Side-chain replacements in a minibinder against an HPA2-like acetyltransferase

The target is a histone acetyltransferase HPA2-like acetyltransferase from Gammaproteobacteria. The site spans a helical face with exposed leucines and neighbouring strands and loops rich in charged and polar residues.

Target sequence: MSLIIRPYQSRDARPLAELFYASVHRSALGPYNQAQLDAWAPYPIDYGLWRQKLDLLQPLVAEQDGTLTGFMTLEPSGLIGLAFTHPDFQRQGVAQALYRQLEHRAREQGLTQLTVDASKLAKPFFAKQGFSVTSENQVQRRGKILVNWTMEKAL

Starting minibinder, 86 residues: MKKVDELIKEAIKYMDEFLENRRNKEKQKELMKKIRKVLKKLLKEAEKEGISKEDEFYRAVLAMIDSDSDHDLVILKYIMKKYLEQ

In silico complex, binder last:
């Protein structure tokens, strides 16, 4: 089987930053307008900042046949900070595989709750995983308002 | 202790309070105002201490001033803690 979930390595930082950019600009166009997408994922990609962020967050990484297909982060508080799937690998179980391992690690760490601030695109996925909406948020980024939803799941 | 380090510690204090109050939007809004004020002072002090505007730490702080995203705040807190450990 070709899909594997593995720990982040520093060499992943550049392709994961590109995956994030592609996910925002290709998958979220429609629910969000172009100005909102530019505010969320500005160009050019700041690879140095992404390397610093990903080295600190140590995501779980999904890989299929040498291609990075998604990633998710779990913070000590139980916050899922980033959860993205490459637009060309949607509906192939990537997010599910990442989430299952992420939940397992959360339970091993003794966490009793998971929290995510889900975009319009991510909300249905987390609802399917048993998360419930607790608030709707209007988040300002670079002068634009993007709506997301805080969702929680008891473990 | 450097002035930058003092401002970082103050920012982290407010950021911790912010993250502890995720269910109290009015408290978070108040804390965000305090955080932005400290971050503006931090950027000014960083420039006085010779930190380049191209520096990754400087850019991370600047990005947070323009965003009230919980995610960006968590990331910035981690970057600040790592900066203090150097």
């Amino acid at each position: 089987m070709s899909l594997i979930i593995r720990p982040y390595q520093s060499r992943d930082a550049r392709p994961l930053a590109e995956l994030f950019y592609a996910s925002v600009h290709r998958s979220a166009l429609g629910p969000y307008n172009q100005a909102q997408l530019d505010a969320w994922a500005p160009y050019p990609i700041d690879y140095g900042l992404w390397r610093q962020k990903l080295d600190l967050l140590q995501p779980l990484v999904a890989e299929q046949d040498g291609t990075l297909t998604g990633f998710m982060t779990l913070e000590p508080s139980g916050l899922i900070g980033l959860a993205f799937t490459h637009p060309d690998f949607q509906r192939q179980g990537v997010a599910q595989a990442l989430y299952r391992q992420l939940e397992h690690r959360a339970r091993e760490q003794g966490l009793t709750q998971l929290t995510v601030d889900a975009s319009k695109l991510a909300k249905p996925f987390f609802a399917k995983q048993g998360f419930s909406v607790t608030s709707e948020n209007q988040v300002q980024r670079r002068g634009k308002i993007l709506v997301n939803w805080t969702m929680e799941k008891a473990l | 202790m450097k002035k930058v380090d003092e401002l970082i510690k103050e920012a982290i204090k407010y950021m911790d309070e912010f993250l502890e109050n995720r269910r109290n939007k009015e408290k978070q809004k108040e804390l965000m105002k305090k955080i932005r004020k400290v971050l503006k002072k931090l950027l000014k002090e960083a420039e006085k201490e010779g930190i380049s505007k191209e520096d990754e730490f400087y850019r991370a702080v600047l990005a947070m001033i323009d965003s009230d995203s919980d995610h960006d705040l968590v990331i910035l807190k981690y970057i600040m803690k790592k900066y203090l450990e150097q």

Every structure and binding effect described here is computed rather than measured. Each candidate is built on the template, meaning the best design so far, and judged against it.

With Arg22→Val, predicted binding goes down. Arg22, in a binder loop, forms a salt bridge with target Asp117, which valine cannot do. That may be the cost, though the candidate has no reliable pose to inspect.

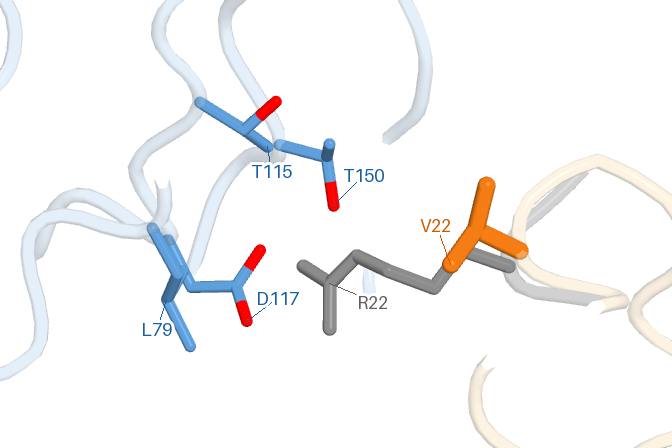
Arg22→Val, overlaid on the template's pose near target Thr115 and Asp117, with the old side chain gray, the new one orange and target residues blue. Each close-up shows one of several predicted models, with close polar atoms joined by dashes; a bond that most other predictions lack is treated as absent in the text.

If the binder is edited by Ile79→Glu, it is expected to bind far less strongly. Ile79, in its fourth helix, lies against target Gln52, and the glutamate version cannot be placed with confidence. A negative charge is probably unwelcome here.

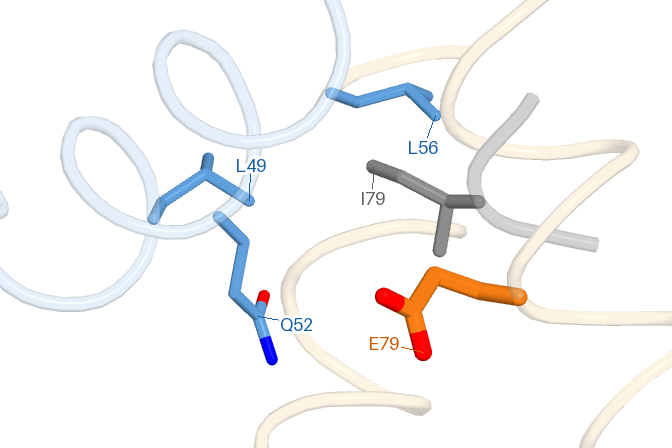
Ile79→Glu beside target Leu49, Gln52 and Leu56.

For Val74→Leu with Ile79→Leu, predicted affinity is about flat. Binder Leu74, also in the fourth helix, meets target Glu75 as valine does, while binder Leu79 only grazes target Leu49 and Gln52. These conservative replacements seem tolerated, but neither is kept.

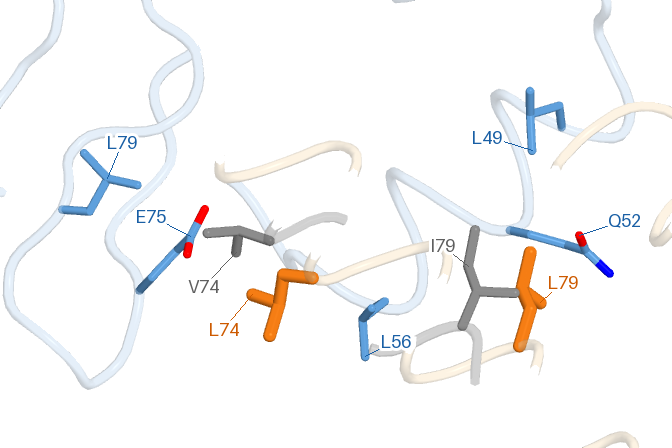
Val74→Leu and Ile79→Leu with target Leu49, Gln52 and Glu75.

The Tyr78→Trp candidate is modelled as roughly equivalent to the template, which stands. Either ring, projecting from the binder's fourth helix, rests on target Leu56, so the larger one apparently adds little.

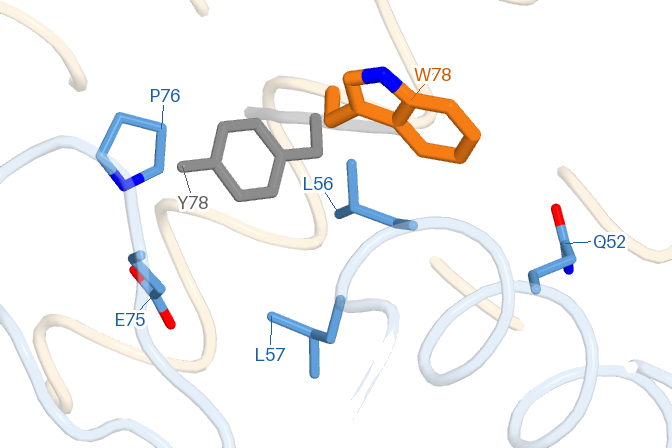
Tyr78→Trp near target Leu56, Leu57 and Glu75.

If Glu56→Lys and Asp66→Glu are made, the binder is predicted to bind worse. Its Glu56, in the third helix, just reaches target Gln52, and its loop residue Asp66 skims target Gln140, Arg141 and Arg142. No dependable pose emerges, and such light contacts do not explain the loss.

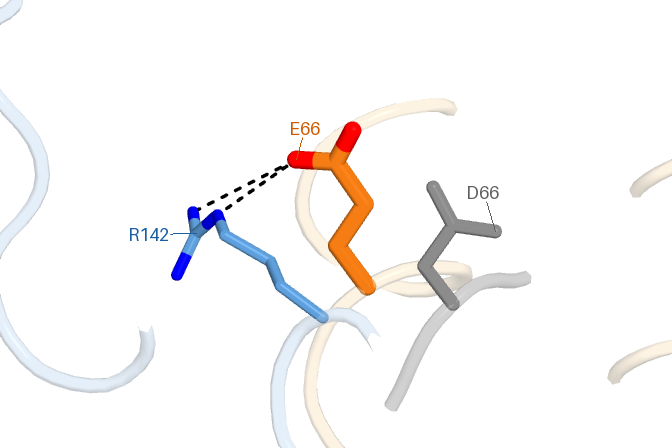
Asp66→Glu beside target Arg142.

Carrying Asp66→Met and Val74→Leu, the modelled complex appears about as stable as the template's. Methionine lies along target Arg142 and their backbones hydrogen-bond, but binder Leu74 only brushes target Leu56 and Glu75. Gains and losses may cancel, and the starting design remains the template.

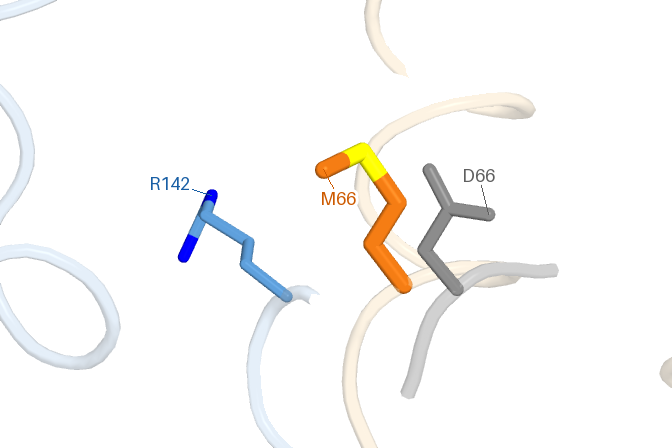
Asp66→Met beside target Arg142.

With Ala63→Trp and Ile75→Gln, predicted binding falls steeply. Binder Ala63, in the third helix, scarcely reaches target Arg142, whereas Ile75, in the fourth, nestles against target Lys53 and Leu57. The candidate has no convincing pose. Tryptophan may be too bulky or glutamine too polar, and the pair cannot tell us which.

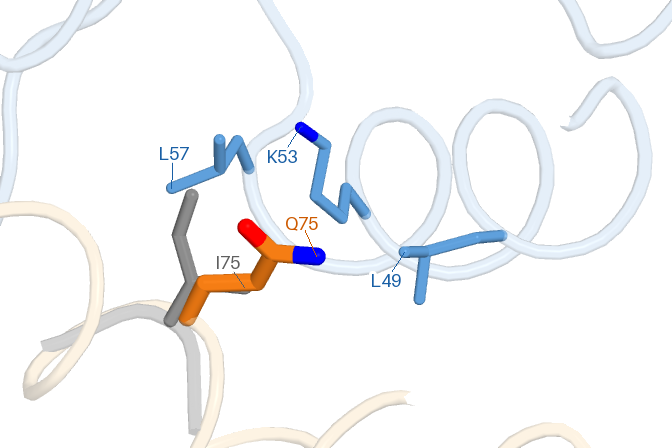
Ile75→Gln, overlaid on the template's pose near target Leu49, Lys53 and Leu57.

Edited by Ala63→Phe, the binder is expected to bind more strongly. Where alanine makes almost no contact, phenylalanine sits against target Pro42, Leu49 and Arg142, and its backbone hydrogen-bonds to that arginine. The ring probably fills a largely nonpolar space that a methyl group leaves empty. This candidate becomes the template.

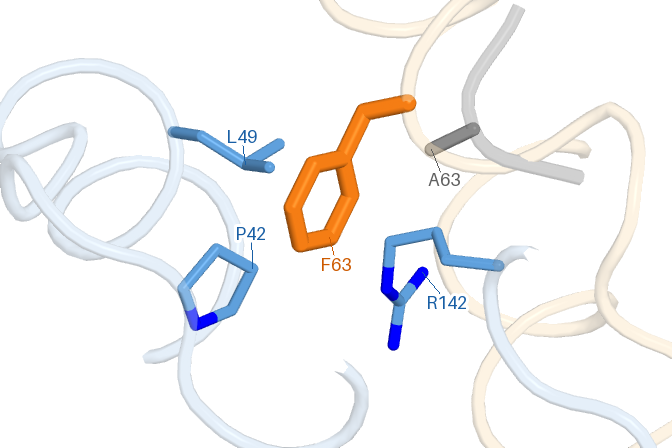
Ala63→Phe among target Pro42, Leu49 and Arg142.

For Glu56→Val with Asp70→Asn, predicted affinity is up. Valine turns a marginal contact into packing against target Leu49 and Gln52. Binder Asp70, in the fourth helix, only grazes target Leu79 and in the starting design lies near the like-charged target Asp117. Asparagine drops the charge and hydrogen-bonds to that aspartate. Either replacement could be responsible, and both are carried forward.

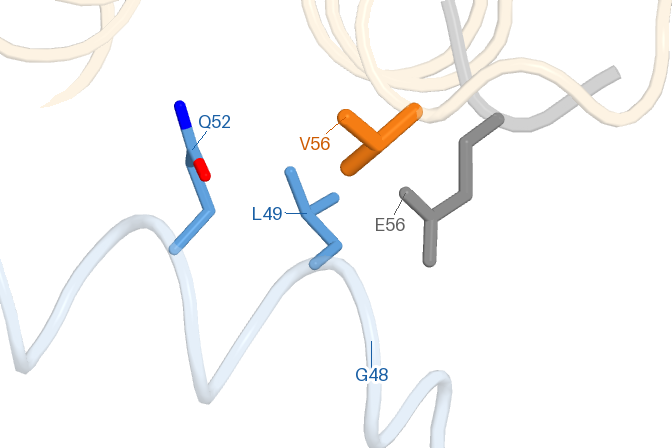
Glu56→Val beside target Gly48, Leu49 and Gln52.

The His71→Gln candidate is modelled as an improved binder and becomes the template. Histidine, in the binder's fourth helix, contacts target Leu57, Gly81 and Leu82, and glutamine keeps the latter two. Binder Tyr78 meanwhile gains packing and a hydrogen bond with target Glu75, so the more flexible glutamine may help the helix settle.

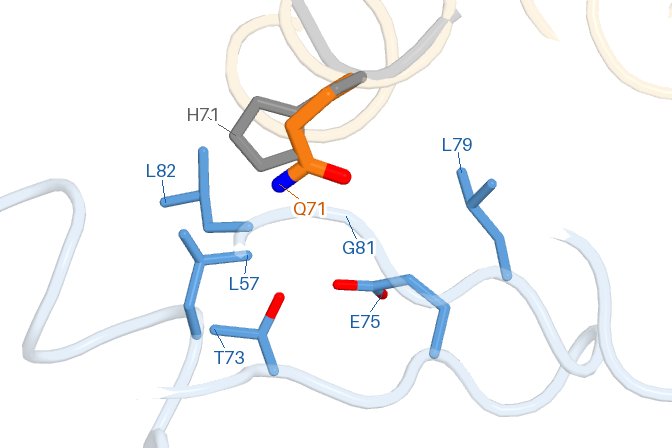
His71→Gln near target Leu57, Glu75, Gly81 and Leu82.

If Arg59→Lys is made, the binder is predicted to bind far worse. From the third helix, either residue forms a salt bridge with target Asp46, but with lysine, binder Tyr78 loses its hold on target Leu57 and Glu75. Arginine's reach and broad guanidinium group may matter beyond its charge.

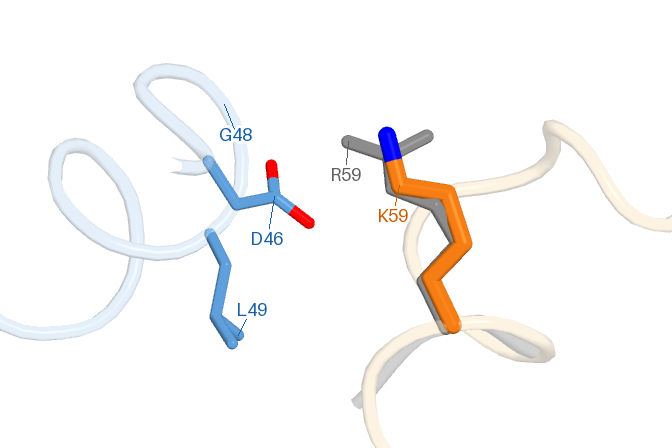
Arg59→Lys beside target Asp46, Gly48 and Leu49.

Carrying Asp66→Glu and Gln71→Glu, the modelled complex appears much less stable than the template's. Binder position 66 stays in light contact, while binder Glu71 keeps the packing with target Gly81 and Leu82 and even gains a salt bridge with target Arg141. The contacts do not explain the loss, though partly burying a charge could be costly.

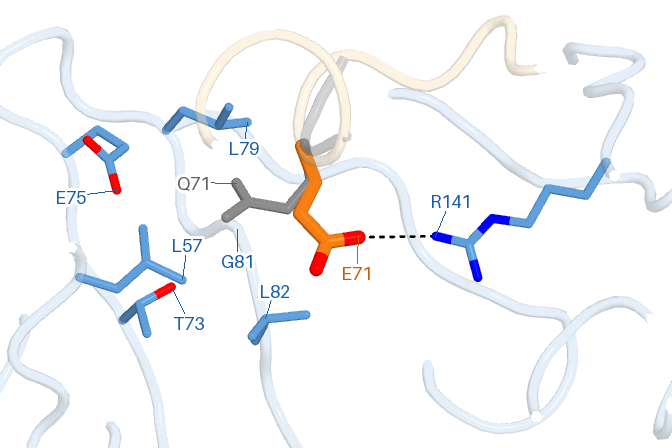
Gln71→Glu near target Glu75, Gly81, Leu82 and Arg141.

With Phe63→Val and Asp72→Trp, predicted binding drops sharply. The pair removes both the ring against target Pro42 and Leu49 and the fourth helix's salt bridge to target Arg141. No trustworthy pose remains, and either loss might suffice.

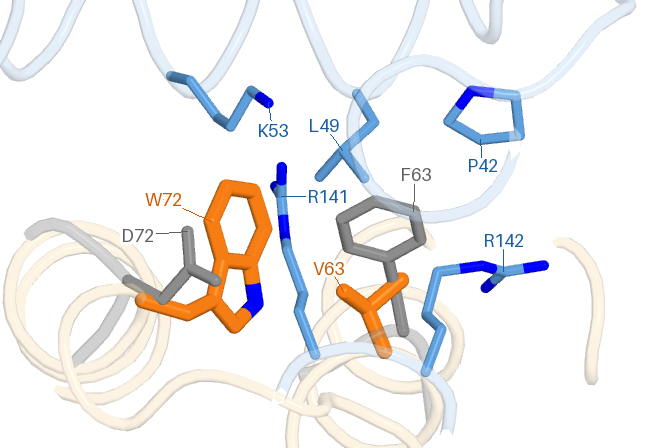
Phe63→Val and Asp72→Trp, overlaid on the template's pose near target Pro42, Leu49, Arg141 and Arg142.

Edited by Ser67→Val, the binder is expected to bind far less strongly. Both side chains at this loop position touch target Arg141, but binder Tyr78 again loses target Leu57 and Glu75. Branched valine may reshape the loop and shift the helix that follows.

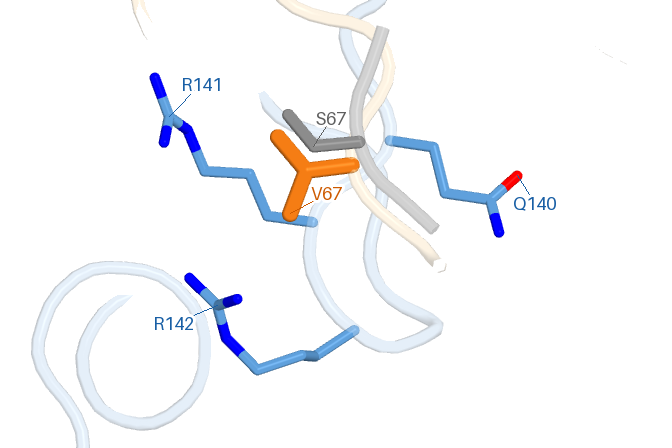
Ser67→Val beside target Gln140, Arg141 and Arg142.

For Ile75→Val, predicted affinity is essentially level. Valine preserves the packing against target Lys53 and Leu57, suggesting that isoleucine's extra carbon is dispensable. The template keeps isoleucine.

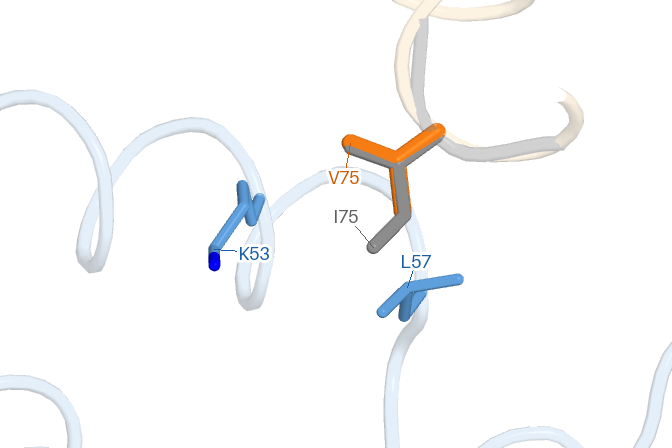
Ile75→Val beside target Lys53 and Leu57.

The candidate with Asp72→Ala and Ile75→Met is modelled as a severely compromised binder. Alanine cannot pair with target Arg141, and methionine may fit target Lys53 and Leu57 less well than a branched residue. The pose is uncertain, and the effects cannot be separated.

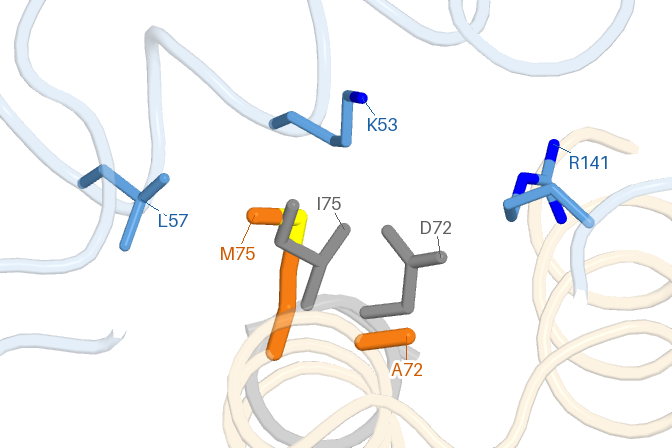
Asp72→Ala and Ile75→Met with target Lys53, Leu57 and Arg141.

If Tyr78→Lys is made, the binder is predicted to bind better. Lysine lies across target Leu56 and Leu57 as tyrosine does, but exchanges the hydrogen bond to target Glu75 for a salt bridge. A nonpolar stem with a positive tip seems well suited to leucines beside an acid. This becomes the template.

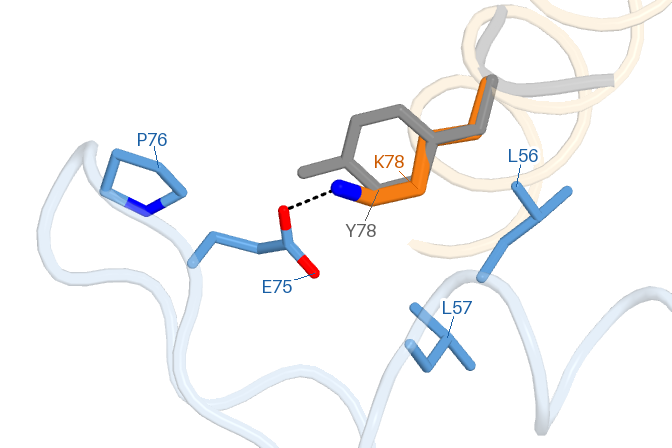
Tyr78→Lys near target Leu56, Leu57 and Glu75.

Carrying Asp66→Lys, the modelled complex appears far less stable. In this template, binder Asp66 hydrogen-bonds to target Gln140 and the backbone of target Gly143. Lysine trades those for packing and a backbone hydrogen bond with target Arg142, and its positive charge is probably unwelcome beside the target's arginines.

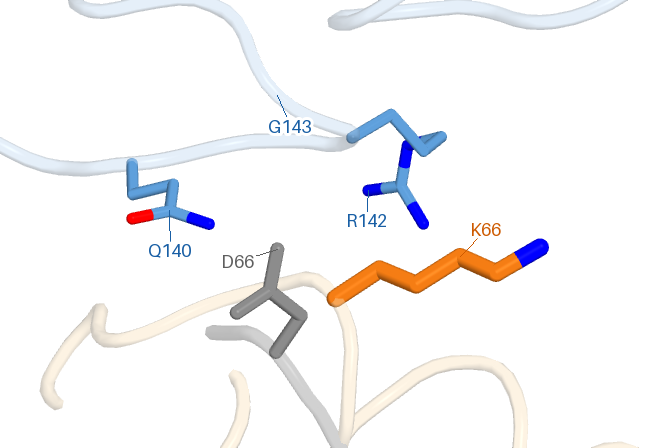
Asp66→Lys beside target Gln140, Arg142 and Gly143.

The best design carries Glu56→Val, Ala63→Phe, Asp70→Asn, His71→Gln and Tyr78→Lys. It is predicted to bind far better than the start, with a confidently modelled interface.

Its sequence: MKKVDELIKEAIKYMDEFLENRRNKEKQKELMKKIRKVLKKLLKEAEKEGISKEDVFYRAVLFMIDSDSNQDLVILKKIMKKYLEQ

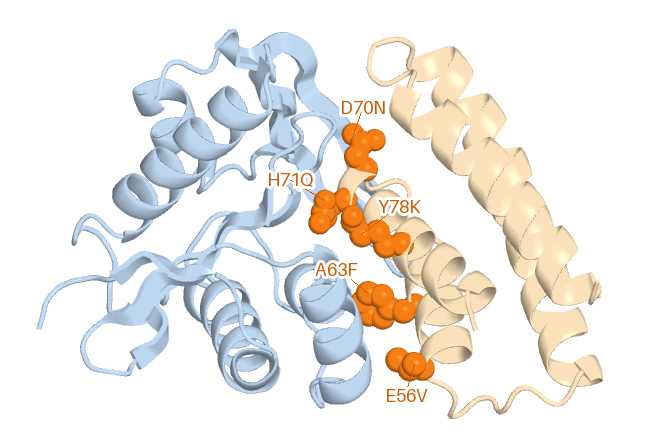
The whole final complex, with the target pale blue, the binder pale orange and side chains that differ from the start as orange spheres.

Along the target's helical face, the predictions favor nonpolar packing: phenylalanine at binder position 63 against target Pro42 and Leu49, isoleucine or valine at binder position 75, and an aliphatic residue at 79. At the polar margins they favor binder Lys78 toward target Glu75 and neutral binder Gln71 against target Gly81 and Leu82. Binder Val56 and Asn70 are supported as a pair.

The predictions also favor keeping binder Arg22 near the target's acidic strands, binder Arg59 opposite target Asp46, and a small serine at binder position 67. Binder Asp72 opposite target Arg141 looks worth keeping too, though it is never replaced alone. The things to avoid in the binder are an acid at 79, lysine at 59 or 66, and valine at 22 or 67.